# Reading a minibinder interface on a HEPN-like nuclease

The target is a MAE_28990/MAE_18760 family HEPN-like nuclease from Cystobacterineae.

Target sequence: MLHSQRAEAYQRLKEVRLTLETIKSLESTDVLVPDPSNVTVLRGLYYVHLYAALEFTVNSATQAVLQQIAALNVRYSDFVPSLYSIALDGAFKSVRDARSEQWKKRLALLATQFSNDTCTVSPVVFSSDLQNIWYKTLVELFDCLGITSLPVPDIRLKQYIDEIVEKRNAVAHGRESPILAAAGRRSPDLEQRYDAVSKTIDYLFDCFEGYLQRRDFVRQDQRAAYP

Starting design, the first baseline: SDELILTEEEYEEVYDLDDDDRSPVFSFFFNLSALRSRAAFKKFASANRDEIREMLEEGSPAAKLMREFFFRGGHRLFPDYSDDDIVGLLDQ

The predicted pose of the binder on its target:
Amino acid sequence: MLHSQRAEAYQRLKEVRLTLETIKSLESTDVLVPDPSNVTVLRGLYYVHLYAALEFTVNSATQAVLQQIAALNVRYSDFVPSLYSIALDGAFKSVRDARSEQWKKRLALLATQFSNDTCTVSPVVFSSDLQNIWYKTLVELFDCLGITSLPVPDIRLKQYIDEIVEKRNAVAHGRESPILAAAGRRSPDLEQRYDAVSKTIDYLFDCFEGYLQRRDFVRQDQRAAYP
Amino acid sequence: SDELILTEEEYEEVYDLDDDDRSPVFSFFFNLSALRSRAAFKKFASANRDEIREMLEEGSPAAKLMREFFFRGGHRLFPDYSDDDIVGLLDQ
Repeated sequence: MLHSQRAEAYQRLKEVRLTLETIKSLESTDVLVPDPSNVTVLRGLYYVHLYAALEFTVNSATQAVLQQIAALNVRYSDFVPSLYSIALDGAFKSVRDARSEQWKKRLALLATQFSNDTCTVSPVVFSSDLQNIWYKTLVELFDCLGITSLPVPDIRLKQYIDEIVEKRNAVAHGRESPILAAAGRRSPDLEQRYDAVSKTIDYLFDCFEGYLQRRDFVRQDQRAAYP
Repeated sequence: SDELILTEEEYEEVYDLDDDDRSPVFSFFFNLSALRSRAAFKKFASANRDEIREMLEEGSPAAKLMREFFFRGGHRLFPDYSDDDIVGLLDQ
């Protein structure tokens, strides 16, 4: 159940909506009056604000999913194969960092997946990987969790997601001033980006709630052990 | 809206770029996609003239993609122009 994470995501989206409505109110409706510089700055900063809502939500929802998986104390042998990418994180790091006995460590890694020992999944295993939410990042997240659907309800949202993260990076890293980052975009364009993020967030929660309810991270023949 | 849309092939090519190249290529595409008028495109082309001229000569995968995006953006706003006519806008 992800009610608190969903509620917090919606609160952050409400804050982004306030920024968007402020931008709308400041845009010139008179063809003889150019947009004031404060609105051009706000449009650039809007990308940073909208992206922050997306990044927070993806991280918050993912951590909550992993916390609920961890609380079930799933046996290693009961995970679907894709979940071993997460459940064996420590073993993968041991193999990567090994100075000696790499073959022994590889064999131990493979053997762990058949163990009847319970797994304590780290809720923050993805934390370094979820600092830039590209569409591709969402695909990789779903692949690791074993969610087979696309990570968006409509493939046309992919390009909006990638634009939003690129513009956040450009502004946050100083490559573009906020004025230039959103040049050519007005409030209807920004609303399209808002809608893309809002739809993606709603879809993400629906996917994660169904995934948890069905126990999709557990092999089908073992799901009765985890009610 | 008449926004430029990356093809699946173009998307995969951008994702395959080195990290240092991917962001500038995306930024160039998204800035082109935001241009709404011939005047805006001319201003963009003029403001970035030296970078675009260098890109037209370079053989890197990133430069090849940016060239394709530049001509797609130009032809969207100037559909009756040849590639040479689009390049000529750099001098305006």

Every structure and every verdict below comes from computation; no binding has been measured.

## Helix 1 and the middle of helix 2

Y11 sits on the binder's helix 1, where it packs against the target's K158, Q159 and D162 and hydrogen-bonds to D162. The mutation Y11F removes only the hydroxyl. Compared with the baseline, does this design improve binding to the target?

No, predicted binding declines, and by a large margin. The model no longer gives a trustworthy interface, so there are no new contacts to read. One lost hydrogen bond seems a small cause for so large a drop, and the contacts leave it unexplained. The baseline keeps Y11.

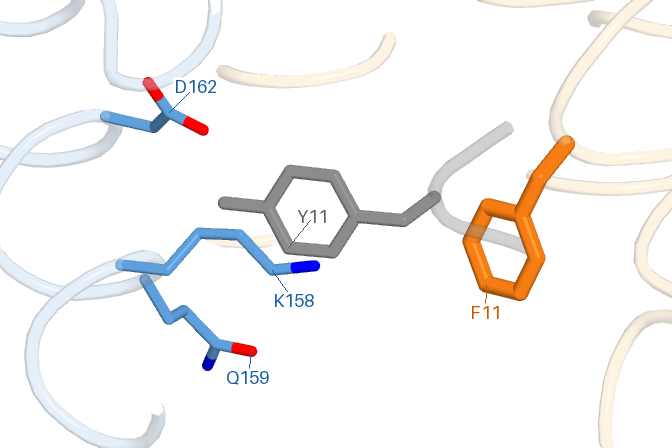
Close-up of Y11F laid onto the earlier design's pose, with the old side chain gray, the new one orange and the target's K158, Q159 and D162 blue. Only one of the repeated predictions is pictured each time, with dashes for its possible hydrogen bonds; the text counts only contacts that most of the models share.

F30, on the binder's helix 2, packs against the target's Q159, D162, E163 and E166. F30Y keeps the ring and adds a hydroxyl. What would you predict for complex formation?

It is predicted to be essentially unaffected. Y30 keeps all four packing contacts, and its backbone gains a hydrogen bond to the target's R185, while the neighbouring F29 loses its packing on Q159. Keeping the aromatic ring probably explains why so little changes. The baseline stays as it was.

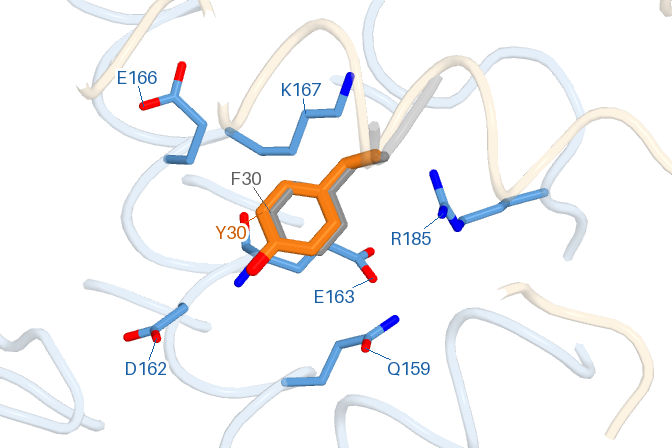
Close-up of F30Y with the target's Q159, D162, E163, E166, K167 and R185.

One residue along, the binder's N31 hydrogen-bonds to the target's K167 and E176, which carry opposite charges. N31R swaps a neutral amide for a long, positive side chain. Does that make a weaker binder?

No, predicted binding is about the same. R31 only grazes K167 and E176, though the binder's S33 picks up a hydrogen bond to R185. A positive charge should suit E176 but not K167, which may be why nothing is gained overall. N31 remains in the baseline.

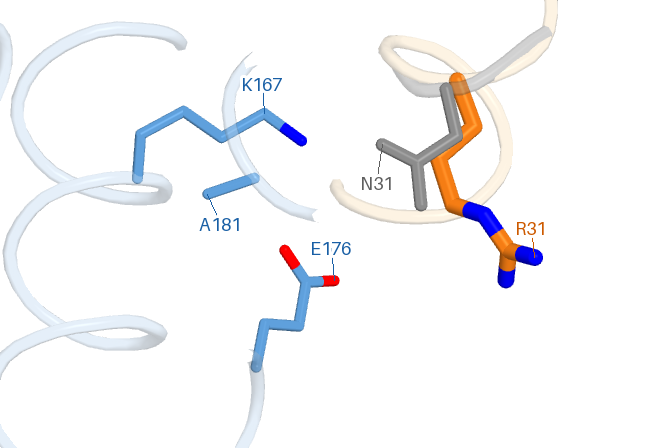
Close-up of N31R with the target's K167, E176 and A181.

Nearer the start of helix 2, the binder's S23 hydrogen-bonds to the target's E166. S23M trades this small polar residue for a longer, greasy one. Has binding improved over the baseline?

No, it is predicted to be on a par. M23 packs on the target's W134 and N169 instead. Around it, the binder's S27 moves its hydrogen bond from E176 to E166, and F26 packs on D162 rather than E166. New hydrophobic packing may roughly repay the lost polar contact. S23 stays.

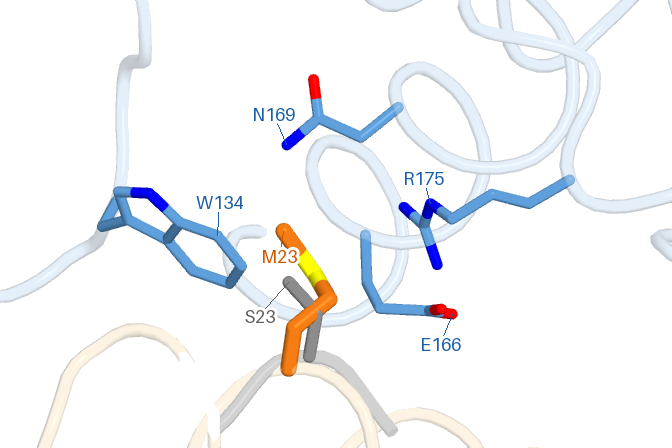
Close-up of S23M with the target's W134, E166, N169 and R175.

## The leading loop and the far end of helix 2

I5 lies in the loop before helix 1 and makes only slight contact with the target's Q159. I5E puts a negative charge in place of a hydrophobic side chain. What happens to complex formation?

It is predicted to be strongly disfavoured, with no reliable interface left to inspect. So faint a contact with Q159 cannot account for this. The loss of a hydrophobic side chain may matter in ways the listed contacts don't show. The baseline keeps I5.

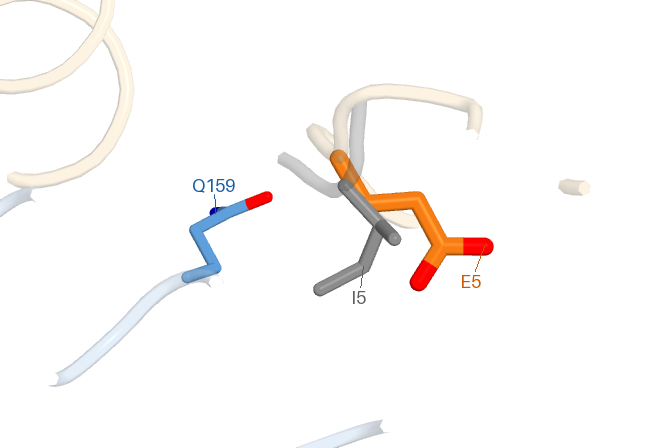
Close-up of I5E laid onto the earlier design's pose, with the target's Q159.

R36 follows helix 2 in a loop, where it forms a salt bridge with the target's D189. R36K preserves the positive charge on a different side chain. Is the result a weaker binder?

No, a stronger one, by prediction. K36 keeps the salt bridge to D189, and its side chain also hydrogen-bonds to the backbone of the target's G184. That additional contact, made without giving up the charge pairing, is a plausible reason for the gain. K36 joins the baseline.

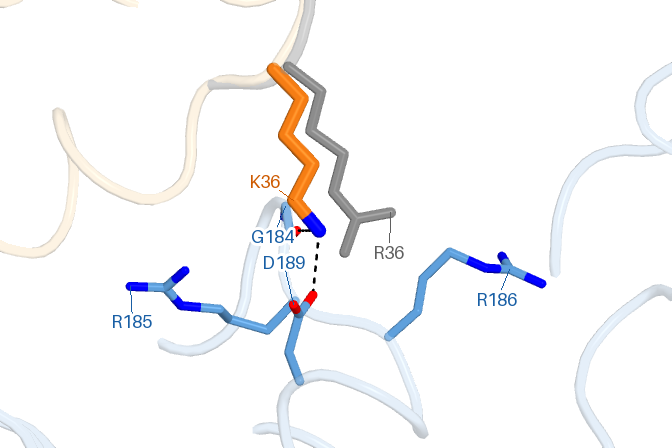
Close-up of R36K with the target's G184, R185, R186 and D189.

A34, near the end of the binder's helix 2, packs on the target's G184 and R185. A34L offers more hydrophobic surface but takes up more room. Does it bind better than the updated baseline?

No, predicted binding falls sharply, and no dependable pose emerges. The larger side chain may simply not fit where alanine does, although without a pose that remains an inference. A34 is retained.

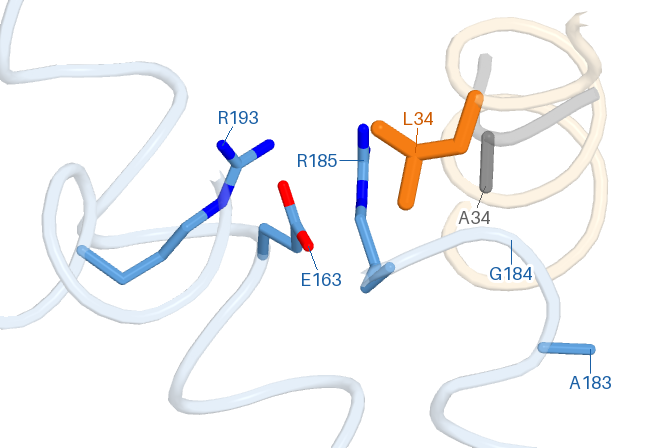
Close-up of A34L laid onto the earlier design's pose, with the target's E163, A183, G184, R185 and R193.

## The two helix faces

Y11F returns, now on a baseline that carries K36. Here the binder's Y11 packs on the target's K158 and D162, without the hydrogen bond to D162 seen in the starting design. How should complex formation respond this time?

It is predicted to be favoured. F11 packs on K158, D162 and also Q159. With no hydrogen bond to lose, the plain ring may be the better fit. The same mutation did badly beside R36, so its effect appears to depend on context, or the prediction itself is uncertain. F11 enters the baseline.

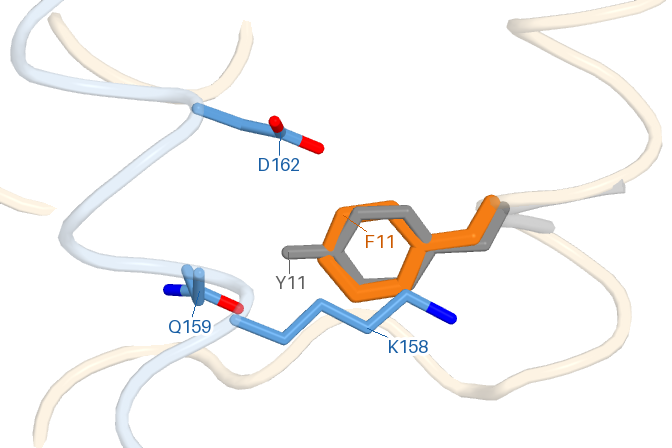
Close-up of Y11F with the target's K158, Q159 and D162.

S27, midway along the binder's helix 2, packs on the target's E166 and hydrogen-bonds to E176. S27W replaces one of the smallest side chains with the largest. Does this weaken the binder?

Yes, it is predicted to be far weaker, and the interface can no longer be placed with confidence. Tryptophan's bulk is the likeliest problem, given that serine sits close against E166. The baseline keeps S27.

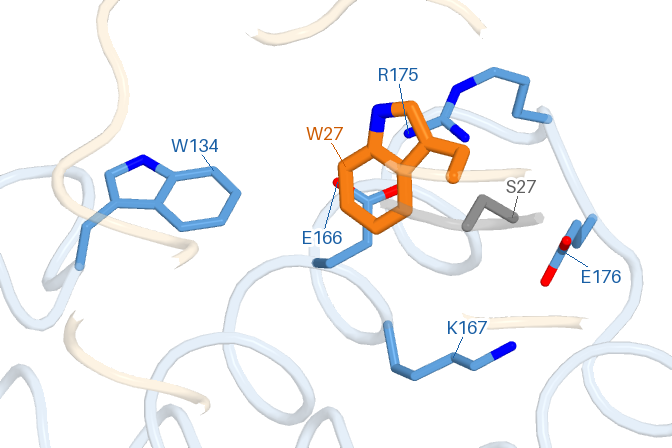
Close-up of S27W laid onto the earlier design's pose, with the target's W134, E166, K167, R175 and E176.

The binder's F26 packs on the target's W134 and E166, one aromatic and one acidic. F26N gives up the ring for a smaller, polar amide. Does binding improve on the baseline?

Yes, predicted binding improves. N26 still packs on E166 but leaves W134. Elsewhere, F11 gains packing on the target's Y135 and loses it on Q159, while S27 gives up its packing on E166 and its hydrogen bond to E176. A polar side chain may be more at ease beside the charged E166. N26 is carried forward.

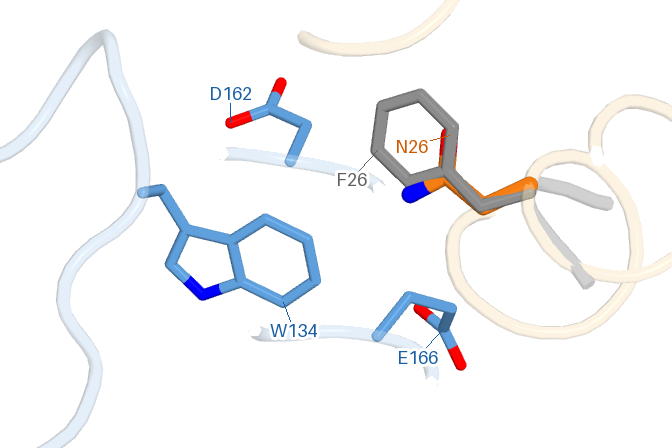
Close-up of F26N with the target's W134, D162 and E166.

## The loops at either end

E3, in the binder's leading loop, forms salt bridges with the target's R185 and R193, although the acidic E163 and D189 are also close by. E3N removes the charge altogether. What does that do to complex formation?

It is predicted to be disfavoured. N3 makes no steady contact with the target. The adjacent D2 forms a salt bridge with R185, but it also sits near E163 and D189 and does not reach R193. Losing the charge pairing with the arginines probably outweighs any relief from repulsion. E3 stays.

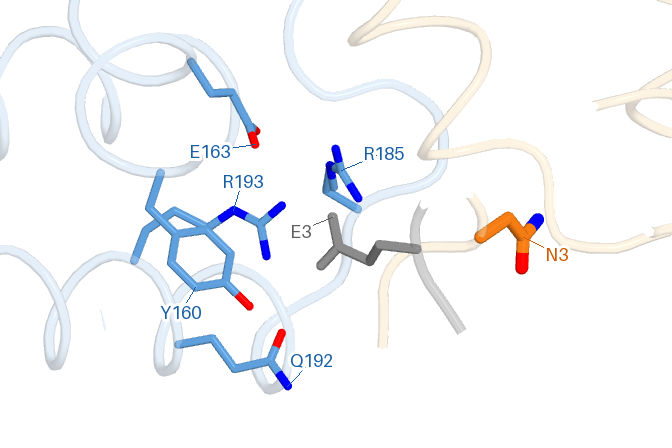
Close-up of E3N with the target's Y160, E163, R185, Q192 and R193.

In the other loop, the binder's K36 pairs with the target's D189 and hydrogen-bonds to the backbone of G184. K36L is similar in length but has no charge. Is it a weaker binder?

Yes, and the predicted loss is large. L36 merely brushes G184. Some contacts do appear elsewhere: S27 packs on E166 and hydrogen-bonds to E176, and F30 packs on Q159. They evidently don't compensate, and the missing positive charge opposite D189 is the likely reason. K36 is kept.

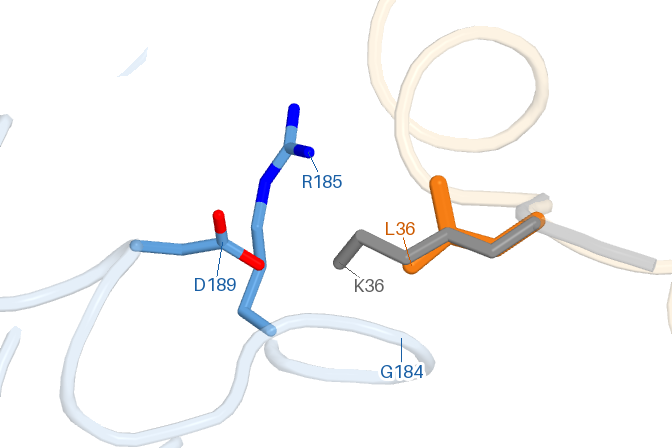
Close-up of K36L with the target's G184, R185 and D189.

Back at E3, with its salt bridges to the target's R185 and R193, E3T tries a small, neutral, polar side chain. Does this design surpass the baseline?

No, predicted binding declines. T3 has no steady contact, and D2 again pairs with R185 while lying close to E163 and D189. F11 also loses its packing on Y135 and D162. As with asparagine, the absent negative charge is the simplest explanation. E3 remains.

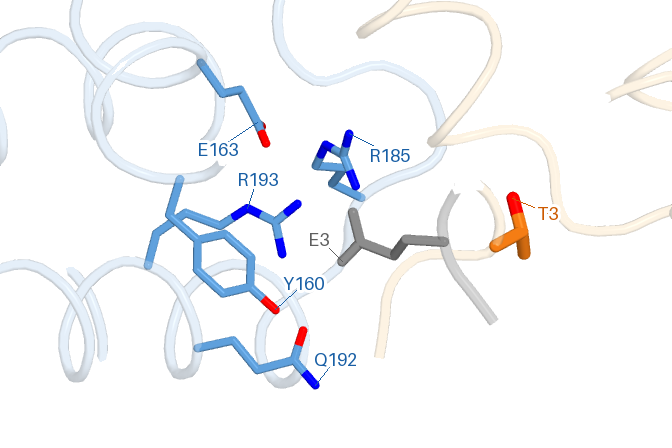
Close-up of E3T with the target's Y160, E163, R185, Q192 and R193.

## Helix 2 and helix 1 revisited

In the current baseline, the binder's F30 packs on the target's D162, E163 and E166. F30L keeps the position hydrophobic but removes the ring. Will complex formation hold up?

It is predicted to be disfavoured. L30 packs on E163, E166 and K167 but not D162. Its backbone and S33 each gain a hydrogen bond to R185, whereas N31 loses its bond to K167. The smaller, non-aromatic side chain probably fills this site less well. F30 stays.

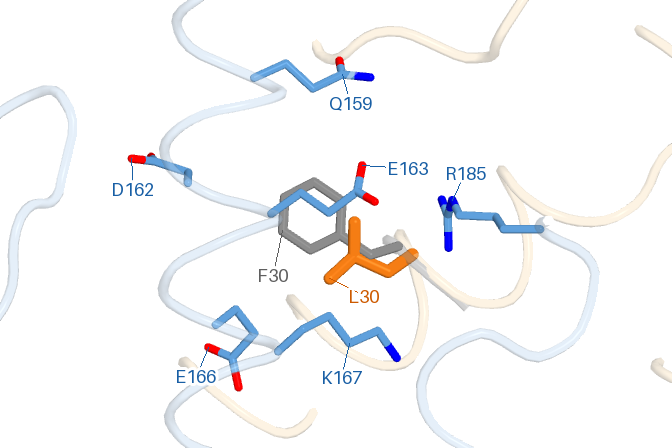
Close-up of F30L with the target's Q159, D162, E163, E166, K167 and R185.

E8, on the binder's helix 1, forms a salt bridge with the target's K158. E8D shortens the side chain while keeping its negative charge. Does the binder become weaker?

No, predicted binding is practically unchanged. D8 still forms the salt bridge to K158, and the preserved charge is probably what counts. The baseline keeps E8.

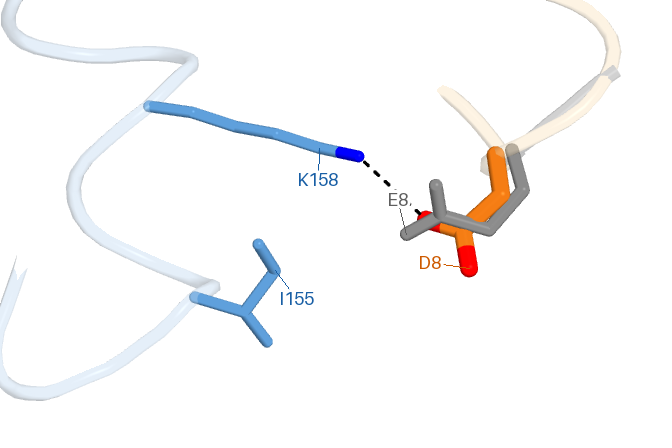
Close-up of E8D with the target's I155 and K158.

F30M puts a flexible, non-aromatic side chain where the binder's F30 packs on the target's D162, E163 and E166. Is binding better than the baseline's?

No, predicted binding drops steeply, and the model offers no pose worth interpreting. Methionine is hydrophobic too, so the missing ring is the more likely difference. F30 is retained.

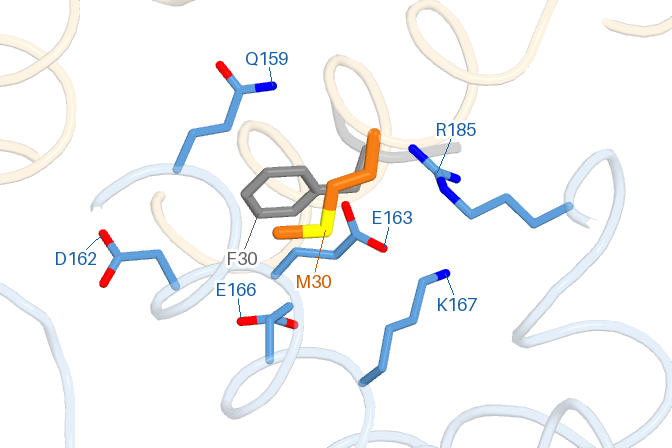
Close-up of F30M with the target's Q159, D162, E163, E166, K167 and R185.

The binder's S27 now hydrogen-bonds to the target's E166. S27Q remains polar and neutral but is noticeably longer. What is the effect on complex formation?

It is predicted to be strongly disfavoured, again without a credible interface. Since glutamine could still hydrogen-bond, its extra size is the likelier obstacle. S27 stays in place.

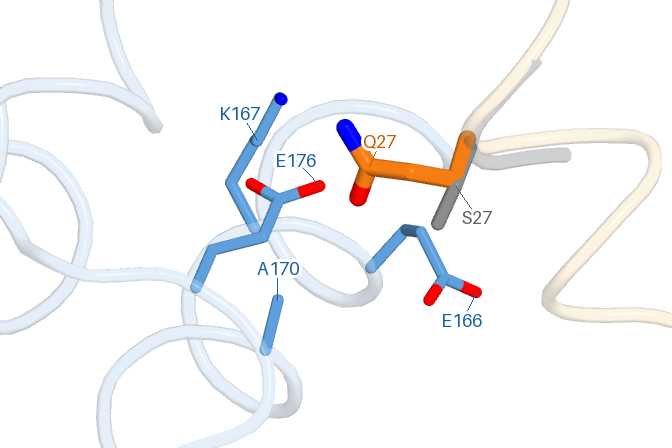
Close-up of S27Q laid onto the earlier design's pose, with the target's E166, K167, A170 and E176.

## The whole interface

The overall best design carries R36K/Y11F/F26N, and its predicted binding is far better than that of the starting design.

Final design: SDELILTEEEFEEVYDLDDDDRSPVNSFFFNLSALKSRAAFKKFASANRDEIREMLEEGSPAAKLMREFFFRGGHRLFPDYSDDDIVGLLDQ

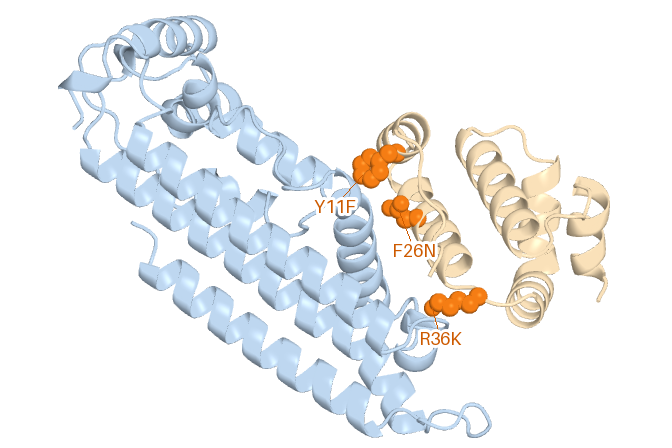
The whole final complex, with the target pale blue, the binder pale orange and the side chains that differ from the start shown as orange spheres.

## What this target wants from a binder

The predictions favor matching charge at the edges of the interface. Position 3 should be negative to meet the target's R185 and R193, since both neutral replacements score worse. Position 8 should also be negative, facing K158, and either acid serves. Position 36 should be positive, facing D189, with lysine preferred to arginine and leucine best avoided.

Along helix 2, position 30 calls for an aromatic ring: phenylalanine and tyrosine come out level, while leucine and methionine lose ground. Positions 27 and 34 favor the small residues already there, serine and alanine, as every larger side chain tried is predicted to do much worse. At position 26, asparagine beats phenylalanine beside E166. Positions 23 and 31 are more forgiving, each tolerating a very different side chain.

On helix 1, phenylalanine at position 11 is favored only with lysine at 36; beside arginine it fared badly, and the contacts don't say why. Position 5 should not take a glutamate, though again the reason is unclear. L4 and L6, whose backbones hydrogen-bond to Q159, and Y15, which contacts K136 and D162, were never varied, so their importance is still an open question.